Target, a head-to-tail adaptor from Microbacteriaceae: MPSEEPDLLFNRAEIQEITNREMRDEQADALAVLATSAVRDYCGWRIAKRKVEVLHLTPRRGSRLLFLPTLKLHDITAVTVGGVNVDPDDIDWDHTGVLEVRGRYAWPTRRRSIAVTIDHGHPATPGGIAQAIAASVARGALVPAGGIAAESAVGQSYTYSRTSSGLAAGAMFVRDELERLDPHRLPVSR

Starting minibinder: MSVKEIRKKYEKEFDDDNAAFIALSFLQLIAEGEEKKGKPFSDKELEKASENYIKEVKKEMEENQ

Here is the predicted structure of the unmutated complex.
């Protein structure tokens, strides 16, 4: 069994359930990837599912604060600064991903590399994201690959270009849908 | 003032679900200011900035009701 399952907000079965659509397995997989990419591109981070991962960061010069690309931080298990281990117990942090080294005035920048191992993300994809995806699918903006043929038969065509599909959230989601995503969106100044 | 202390303060000052996002917004502004200054703000500077930010947010919330 491969250990590298796709890292999706909704797997094949989940995407069919939240959209209330029968579709071939290949279509469901394609839609799950498309929806995941569109949401993560807009929000700026993985959101779900909960995962341990290593991030490499460059701190702002002069600042005591380091911002992780997460809004759901559970734990920090390792930190290195310029290749030197820092005891995670010496890090003050909160669940929105802001880090501060206790007793330090600024993050060291001489090595220009900070590596942190974090456990983060929602265990299950939040319901507002499911609602936004379901609404976009119902409007015909998010469509599974292969669904175009039926629409072309009725004289309209919704085509995703696989090479130019930079799936801008604004193209796939309308304001009401974006408002459901916004609670999970990283601040723009990160 | 530490990140944890700022978080606790904002949880007390704001009774809504947005306390965490308000605190995060404040900390983003602090980091931007520290970068421009070239060094961290002192605890006194942070405390004063936090009080001013809380005032501004509460004023904005009242104007939007």
């Amino acid at each position: 069994m491969p250990s590298e399952e796709p890292d999706l907000l909704f797997n094949r079965a989940e995407i069919q359930e939240i959209t209330n659509r029968e579709m071939r397995d290949e279509q469901a997989d394609a839609l799950a990837v498309l929806a995941t990419s569109a949401v993560r591109d807009y929000c700026g981070w993985r959101i779900a599912k909960r995962k341990v991962e290593v991030l490499h960061l460059t701190p702002r010069r002069g600042s005591r604060l380091l911002f992780l690309p997460t809004l759901k931080l559970h734990d920090i298990t390792a930190v290195t600064v310029g290749g030197v281990n820092v005891d995670p117990d010496d890090i003050d942090w909160d669940h929105t991903g802001v880090l501060e080294v206790r007793g330090r005035y600024a993050w060291p920048t001489r090595r220009r590399s900070i590596a942190v191992t974090i456990d983060h993300g929602h265990p299950a994809t939040p319901g507002g994201i499911a609602q936004a995806i379901a609404a976009s699918v119902a409007r015909g903006a998010l469509v599974p690959a292969g669904g175009i043929a039926a629409e072309s038969a009725v004289g309209q065509s919704y085509t995703y270009s696989r090479t130019s599909s930079g799936l801008a959230a604004g193209a796939m989601f309308v304001r009401d849908e974006l408002e459901r995503l916004d609670p999970h969106r990283l601040p723009v100044s990160r | 003032m530490s990140v944890k202390e700022i978080r606790k303060k904002y949880e007390k000052e704001f009774d809504d679900d947005n306390a965490a996002f308000i605190a995060l917004s404040f900390l983003q502004l602090i980091a931007e200011g520290e970068e421009k200054k070239g060094k961290p703000f002192s605890d006194k500077e942070l405390e004063k900035a936090s009080e001013n930010y809380i005032k501004e947010v509460k004023k904005e919330m009242e104007e939007n009701q």

All structures here are computed, and every reported effect on binding comes from calculation rather than experiment.

## Candidate 1

Editing the binder's isoleucine 30 to threonine and glutamate 32 to arginine seems, by prediction, to diminish affinity sharply. The candidate cannot be placed reliably on the target, so there are no new contacts to read. Ile30 originally rests against the target's Leu65, while Glu32 grazes its Arg60 and Ser189. Threonine offers less nonpolar surface, and arginine could repel Arg60. Either may contribute, and the starting design remains the running best.

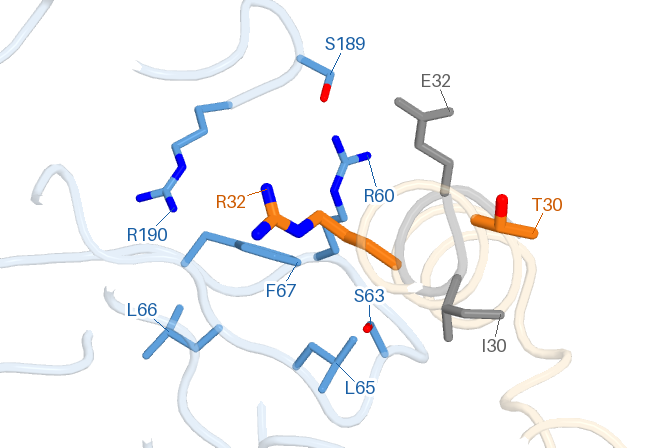
Threonine 30 and arginine 32 laid onto the earlier pose near the target's Leu65 and Arg60, with old side chains gray, new ones orange and target residues blue. Dashes in these pictures mark polar contacts in a single prediction; a bond that most other predictions lack is treated as absent in the text.

## Candidate 2

The predicted affinity conferred by phenylalanine 21 to tyrosine exceeds that of the running best. Phe21 lies against the target's Leu71 and Pro183. Tyr21 meets Pro187 and hydrogen-bonds to the backbone of Arg185. The likely advantage is a ring that still suits this proline-rich patch, now with a hydroxyl to engage the exposed backbone. The edit is carried forward.

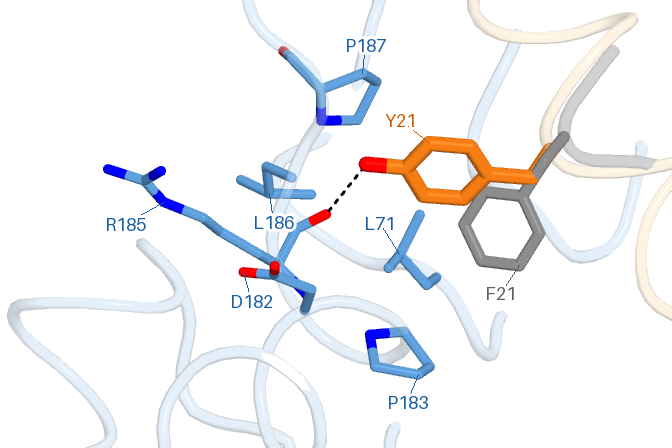
Phenylalanine 21 to tyrosine beside the target's Leu71, Pro183, Arg185 and Pro187.

## Candidate 3

The variant with leucine 24 to arginine and glutamine 28 to arginine is modelled as a weaker binder than the running best. Arg24 retains the leucine's contacts with the target's Phe67, Thr96 and Pro187, reaches Leu71 and Val98, and hydrogen-bonds to the backbones of Leu68, Thr70 and Thr96. Arg28 stays against Phe67, as the glutamine does, but brings a positive charge close to the target's Arg60. That repulsion may outweigh the new bonds, though this pair alone cannot show it. Neither edit is kept.

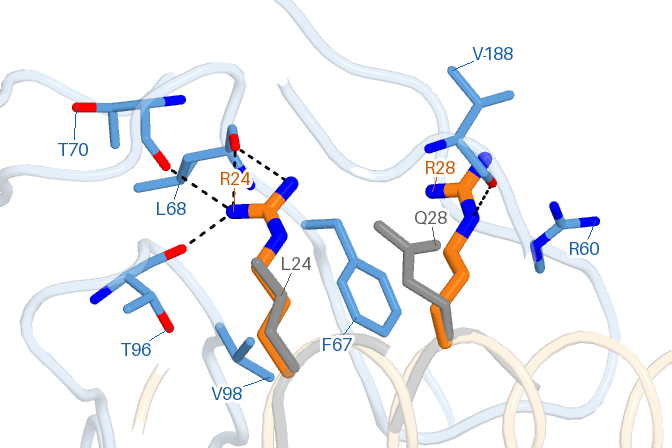
Arginines at binder positions 24 and 28 among the target's Arg60, Phe67, Leu68, Thr70 and Thr96.

## Candidate 4

If arginine 7 to phenylalanine and leucine 24 to arginine are engineered into this binder, the target is expected to find it a tighter partner. In the first helix, position 7 gives up a salt bridge to the target's Asp94 and a hydrogen bond to Thr96, laying a ring against Asp94 and Val98 instead. Arg24 again bonds to the Leu68, Thr70 and Thr96 backbones. Arginine plausibly suits this site because its stem covers nonpolar surface while its tip donates to several carbonyls. The binder's Gln28 also gains a bond to the target's Pro187 backbone. Both edits are kept, their separate shares unknown.

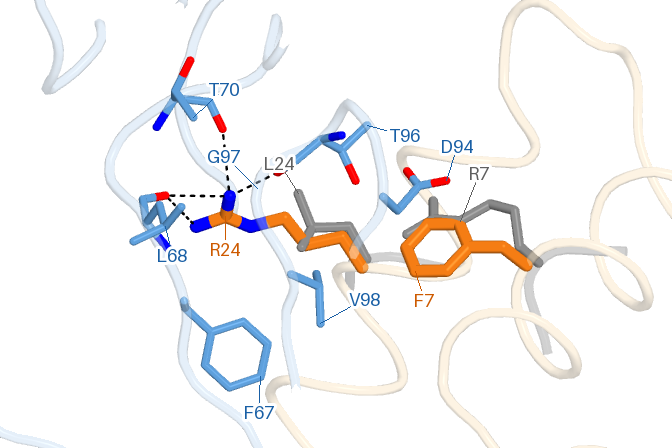
Phenylalanine 7 and arginine 24 with the target's Leu68, Thr70, Asp94, Thr96 and Val98.

## Candidate 5

As a variant of the running best, glutamate 34 to lysine is predicted to be a weaker binder of the target. Glu34, in the second helix, hydrogen-bonds to the target's Ser63. Lys34 turns to the backbone of Gly62, and the binder's Glu35 loses some contact with Arg60. This target loop is rich in arginine, so it probably accommodates an acid better than another base. Glu34 stays.

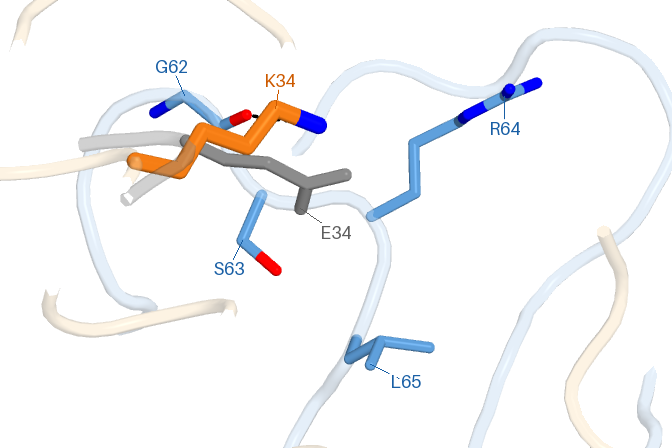
Glutamate 34 to lysine beside the target's Gly62, Ser63 and Arg64.

## Candidate 6

Against the target, the form with glutamine 28 to asparagine and glutamate 35 to tyrosine performs worse than the running best in the calculation. Asn28 still touches the target's Phe67 but loses Pro187 and its backbone hydrogen bond, presumably for want of one methylene. Tyr35 trades a salt bridge with Arg60 for contact with Arg61. Each edit removes a polar link, so either could be responsible, and both are dropped.

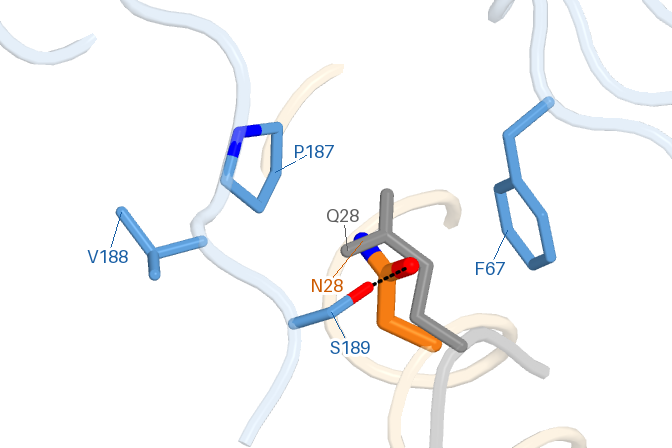
Glutamine 28 to asparagine near the target's Phe67 and Pro187.

## Candidate 7

Alanine 20 to arginine together with arginine 24 to glutamate seems to diminish predicted affinity greatly. No dependable bound arrangement emerges. In the running best, Ala20 just brushes the target's Asp94, His95 and Thr96, where a long arginine might not fit. Glutamate cannot donate the hydrogen bonds that Arg24 makes, and would face the target's carbonyl oxygens with a negative charge. Both explanations are inferences, and neither edit is kept.

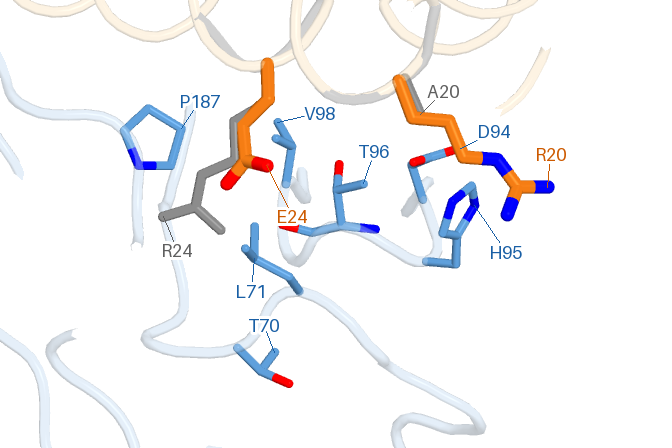
Arginine 20 and glutamate 24 laid onto the earlier pose near the target's Thr70, Asp94, His95 and Thr96.

## Candidate 8

The computed affinity conferred by leucine 27 to isoleucine trails that of the running best. Leu27 sits against the target's Leu65 and Phe67, whereas Ile27 meets Phe67 and Val98. The binder's first helix gains contact with Trp93 but loses some with Val98 and Glu100, and its Tyr21 parts from Leu71. The branched side chain may seat the binder differently, but these mixed exchanges do not clearly explain the decline. The running best is unchanged.

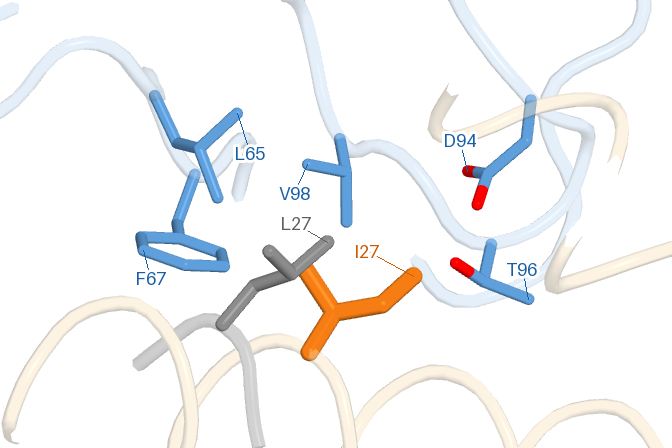
Leucine 27 to isoleucine among the target's Leu65, Phe67 and Val98.

## Candidate 9

The variant with arginine 24 to lysine, glutamate 32 to tyrosine and leucine 46 to tyrosine is modelled as scarcely different from the running best in binding. Lys24 loses the target's Phe67 but preserves the bonds to the Leu68, Thr70 and Thr96 backbones, suggesting that another long, positive donor can serve here. Tyr32 leans on Arg60 and Arg190, giving up the glutamate's salt bridge to Arg60 and hydrogen bonds to Ser189 and Arg190. In the third helix, Tyr46 hydrogen-bonds to the target's Arg64, which the leucine only skims. Gains and losses may cancel, and the edits are not adopted.

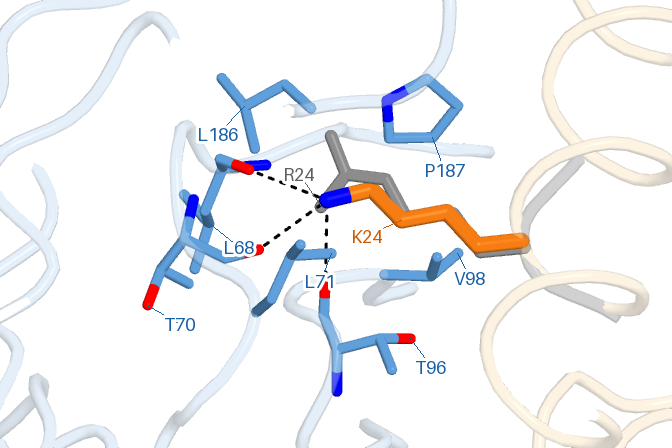
Arginine 24 to lysine near the target's Leu68, Thr70 and Thr96.

## Candidate 10

If glutamate 35 to lysine is engineered into this binder, the target is predicted to find it a looser partner. The salt bridge to the target's Arg60 disappears, and Lys35 lies against Arg61. The binder's Glu34 switches from Ser63 to a salt bridge with Arg64, apparently without making up the loss. As with tyrosine here, removing an acid beside this basic loop looks costly. Glu35 stays.

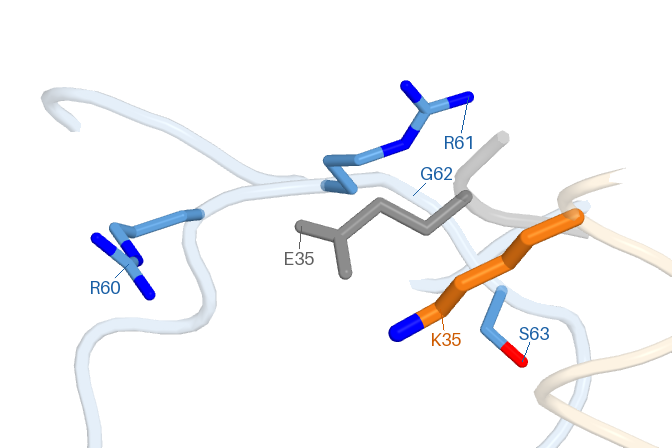
Glutamate 35 to lysine beside the target's Arg60 and Arg61.

## Candidate 11

As a variant of the running best, the combination of phenylalanine 7 to glutamine, glutamine 28 to tryptophan and glutamate 32 to histidine is expected to be a much weaker binder. Gln7 keeps the target's Asp94 but loses Val98. Trp28 spreads over Arg60, Phe67 and Ser189, hydrogen-bonding to the serine but abandoning Pro187. His32 hardly reaches Arg60 and makes none of the glutamate's polar links. The binder's Tyr21 also loses its bond to Arg185. The added bulk seems not to repay these losses, though no single edit can be blamed. All three are dropped.

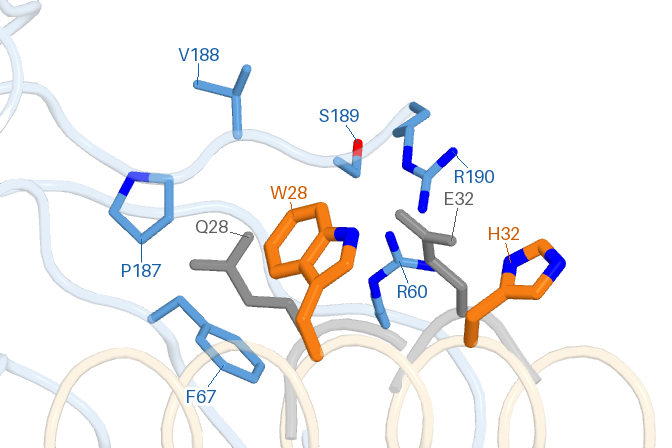
Tryptophan 28 and histidine 32 near the target's Arg60, Phe67, Pro187, Ser189 and Arg190.

## Candidate 12

Against the target, the form with tyrosine 21 to arginine and leucine 29 to tyrosine is computed to perform far worse than the running best. Arg21 retains the target's Pro187 and the bond to the Arg185 backbone, but loses Leu71. Leu29 only just meets Arg190, and Tyr29 finds no lasting partner. The binder's Phe7 also comes away from Asp94 and Val98. The hydrogen bond at 21 may be insufficient without the ring, although the contacts only partly explain so large a fall. Neither edit is kept.

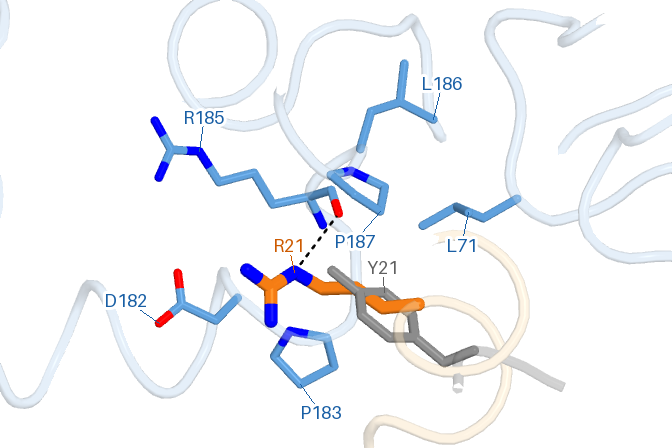
Tyrosine 21 to arginine near the target's Leu71, Arg185 and Pro187.

## Candidate 13

Aspartate 16 to glutamate, aspartate 17 to phenylalanine and leucine 27 to valine together seem to enhance predicted affinity. Neither aspartate holds a consistent contact with the target. The longer Glu16 forms a salt bridge with its Lys72, and Phe17 settles against His122, Pro126 and His184, a ring among rings. Val27 exchanges Leu65 for Val98 and keeps Phe67. Isoleucine makes the same exchange and fares worse on its own, so the gain more probably comes from positions 16 and 17, though neither is isolated. All three edits are carried forward.

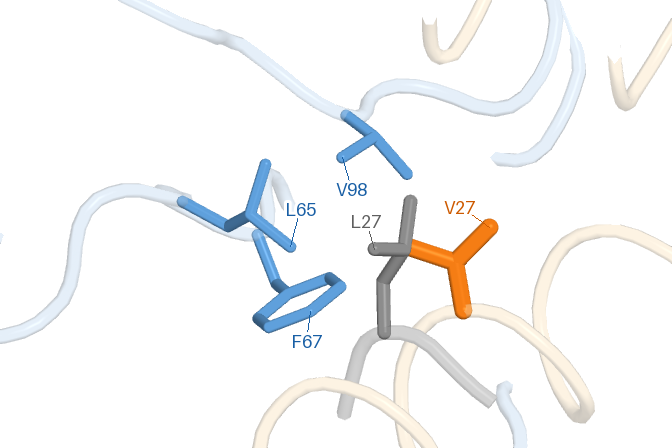
Leucine 27 to valine among the target's Leu65, Phe67 and Val98.

## Candidate 14

The predicted affinity conferred by glutamine 28 to arginine alone trails that of the running best. Gln28 now touches the target's Phe67 and Pro187 and hydrogen-bonds to both Ser189 and the Pro187 backbone. Arg28 touches Phe67 and Ser189 but makes neither bond. Glutamine's length and neutral amide appear well matched here, since asparagine and tryptophan also lose Pro187. The result supports suspecting Arg28 in candidate 3, and Gln28 stays.

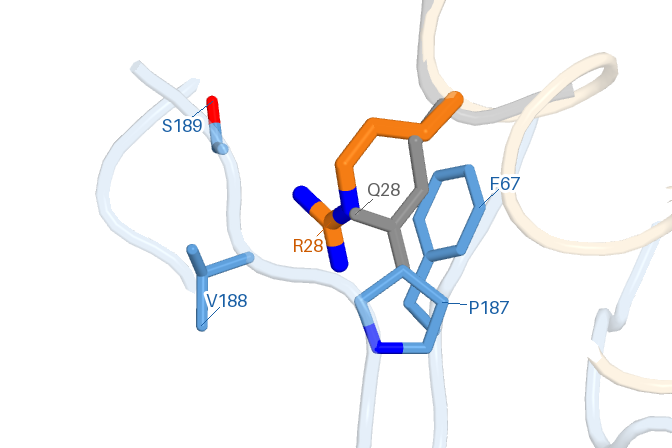
Glutamine 28 to arginine near the target's Phe67, Pro187 and Ser189.

## Candidate 15

The variant with lysine 8 to glutamate and glutamine 28 to arginine is modelled as a weaker binder than the running best. Position 8 has no persistent target contact with either side chain. Arg28 forfeits the same hydrogen bonds as before, and the binder's Lys4 leaves the target's Trp93 and Asp94. The charge reversal at 8 does not rescue Arg28, and both edits are dropped.

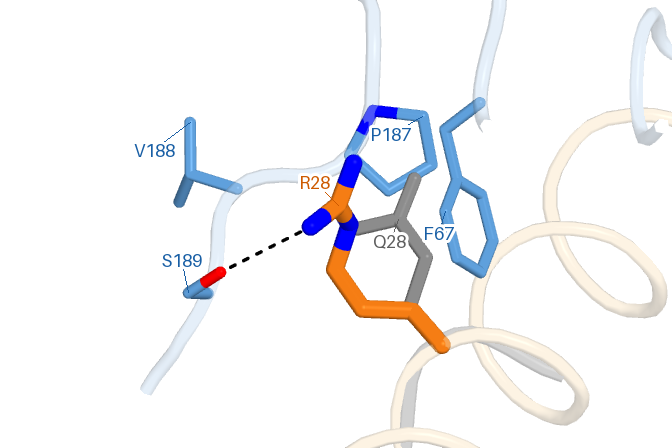
Arginine in place of glutamine 28, with the target's Phe67, Pro187, Val188 and Ser189.

## What the target wants

The best design overall is candidate 13: MSVKEIFKKYEKEFDEFNAAYIARSFVQLIAEGEEKKGKPFSDKELEKASENYIKEVKKEMEENQ

It carries Phe7, Glu16, Phe17, Tyr21, Arg24 and Val27. It is predicted to bind far better than the starting design, with a confidently modelled interface.

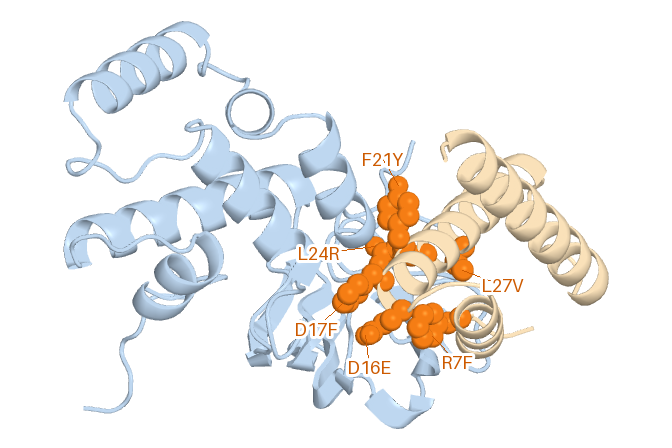
The final complex, with the target pale blue, the binder pale orange and side chains that differ from the start as orange spheres.

The predictions favor a second helix that combines nonpolar contact with hydrogen bonds to the target's exposed backbone. Binder position 24 suits a long, positive donor, arginine or perhaps lysine, facing the target's Leu68, Thr70 and Thr96. Position 21 favors tyrosine near Pro183, Arg185 and Pro187, although its hydrogen bond is absent from the final model. Position 28 favors glutamine, reaching Pro187 and Ser189.

Around this core, the best design covers the target's Phe67 with the binder's nonpolar Val27 and Ala31. Its first helix sets Val3 and Lys4 against the target's Trp93 and Asp94, and Phe7 against His95 and Thr96. An acid at 16 pairs with the target's Lys72, and an aromatic at 17 meets the patch of His122, Pro126 and His184. Support for the choices at 7, 16, 17 and 27 comes only from combined edits.

The predictions also favor keeping glutamates at 34 and 35, toward the target's arginine-rich loop, and less firmly at 32, near Arg190. They argue against positive charge at 28, 34 or 35, and against isoleucine at 27 as a lone edit. Arginine at 21 or 32 and glutamate at 24 are also suspect, although each appears only alongside another edit.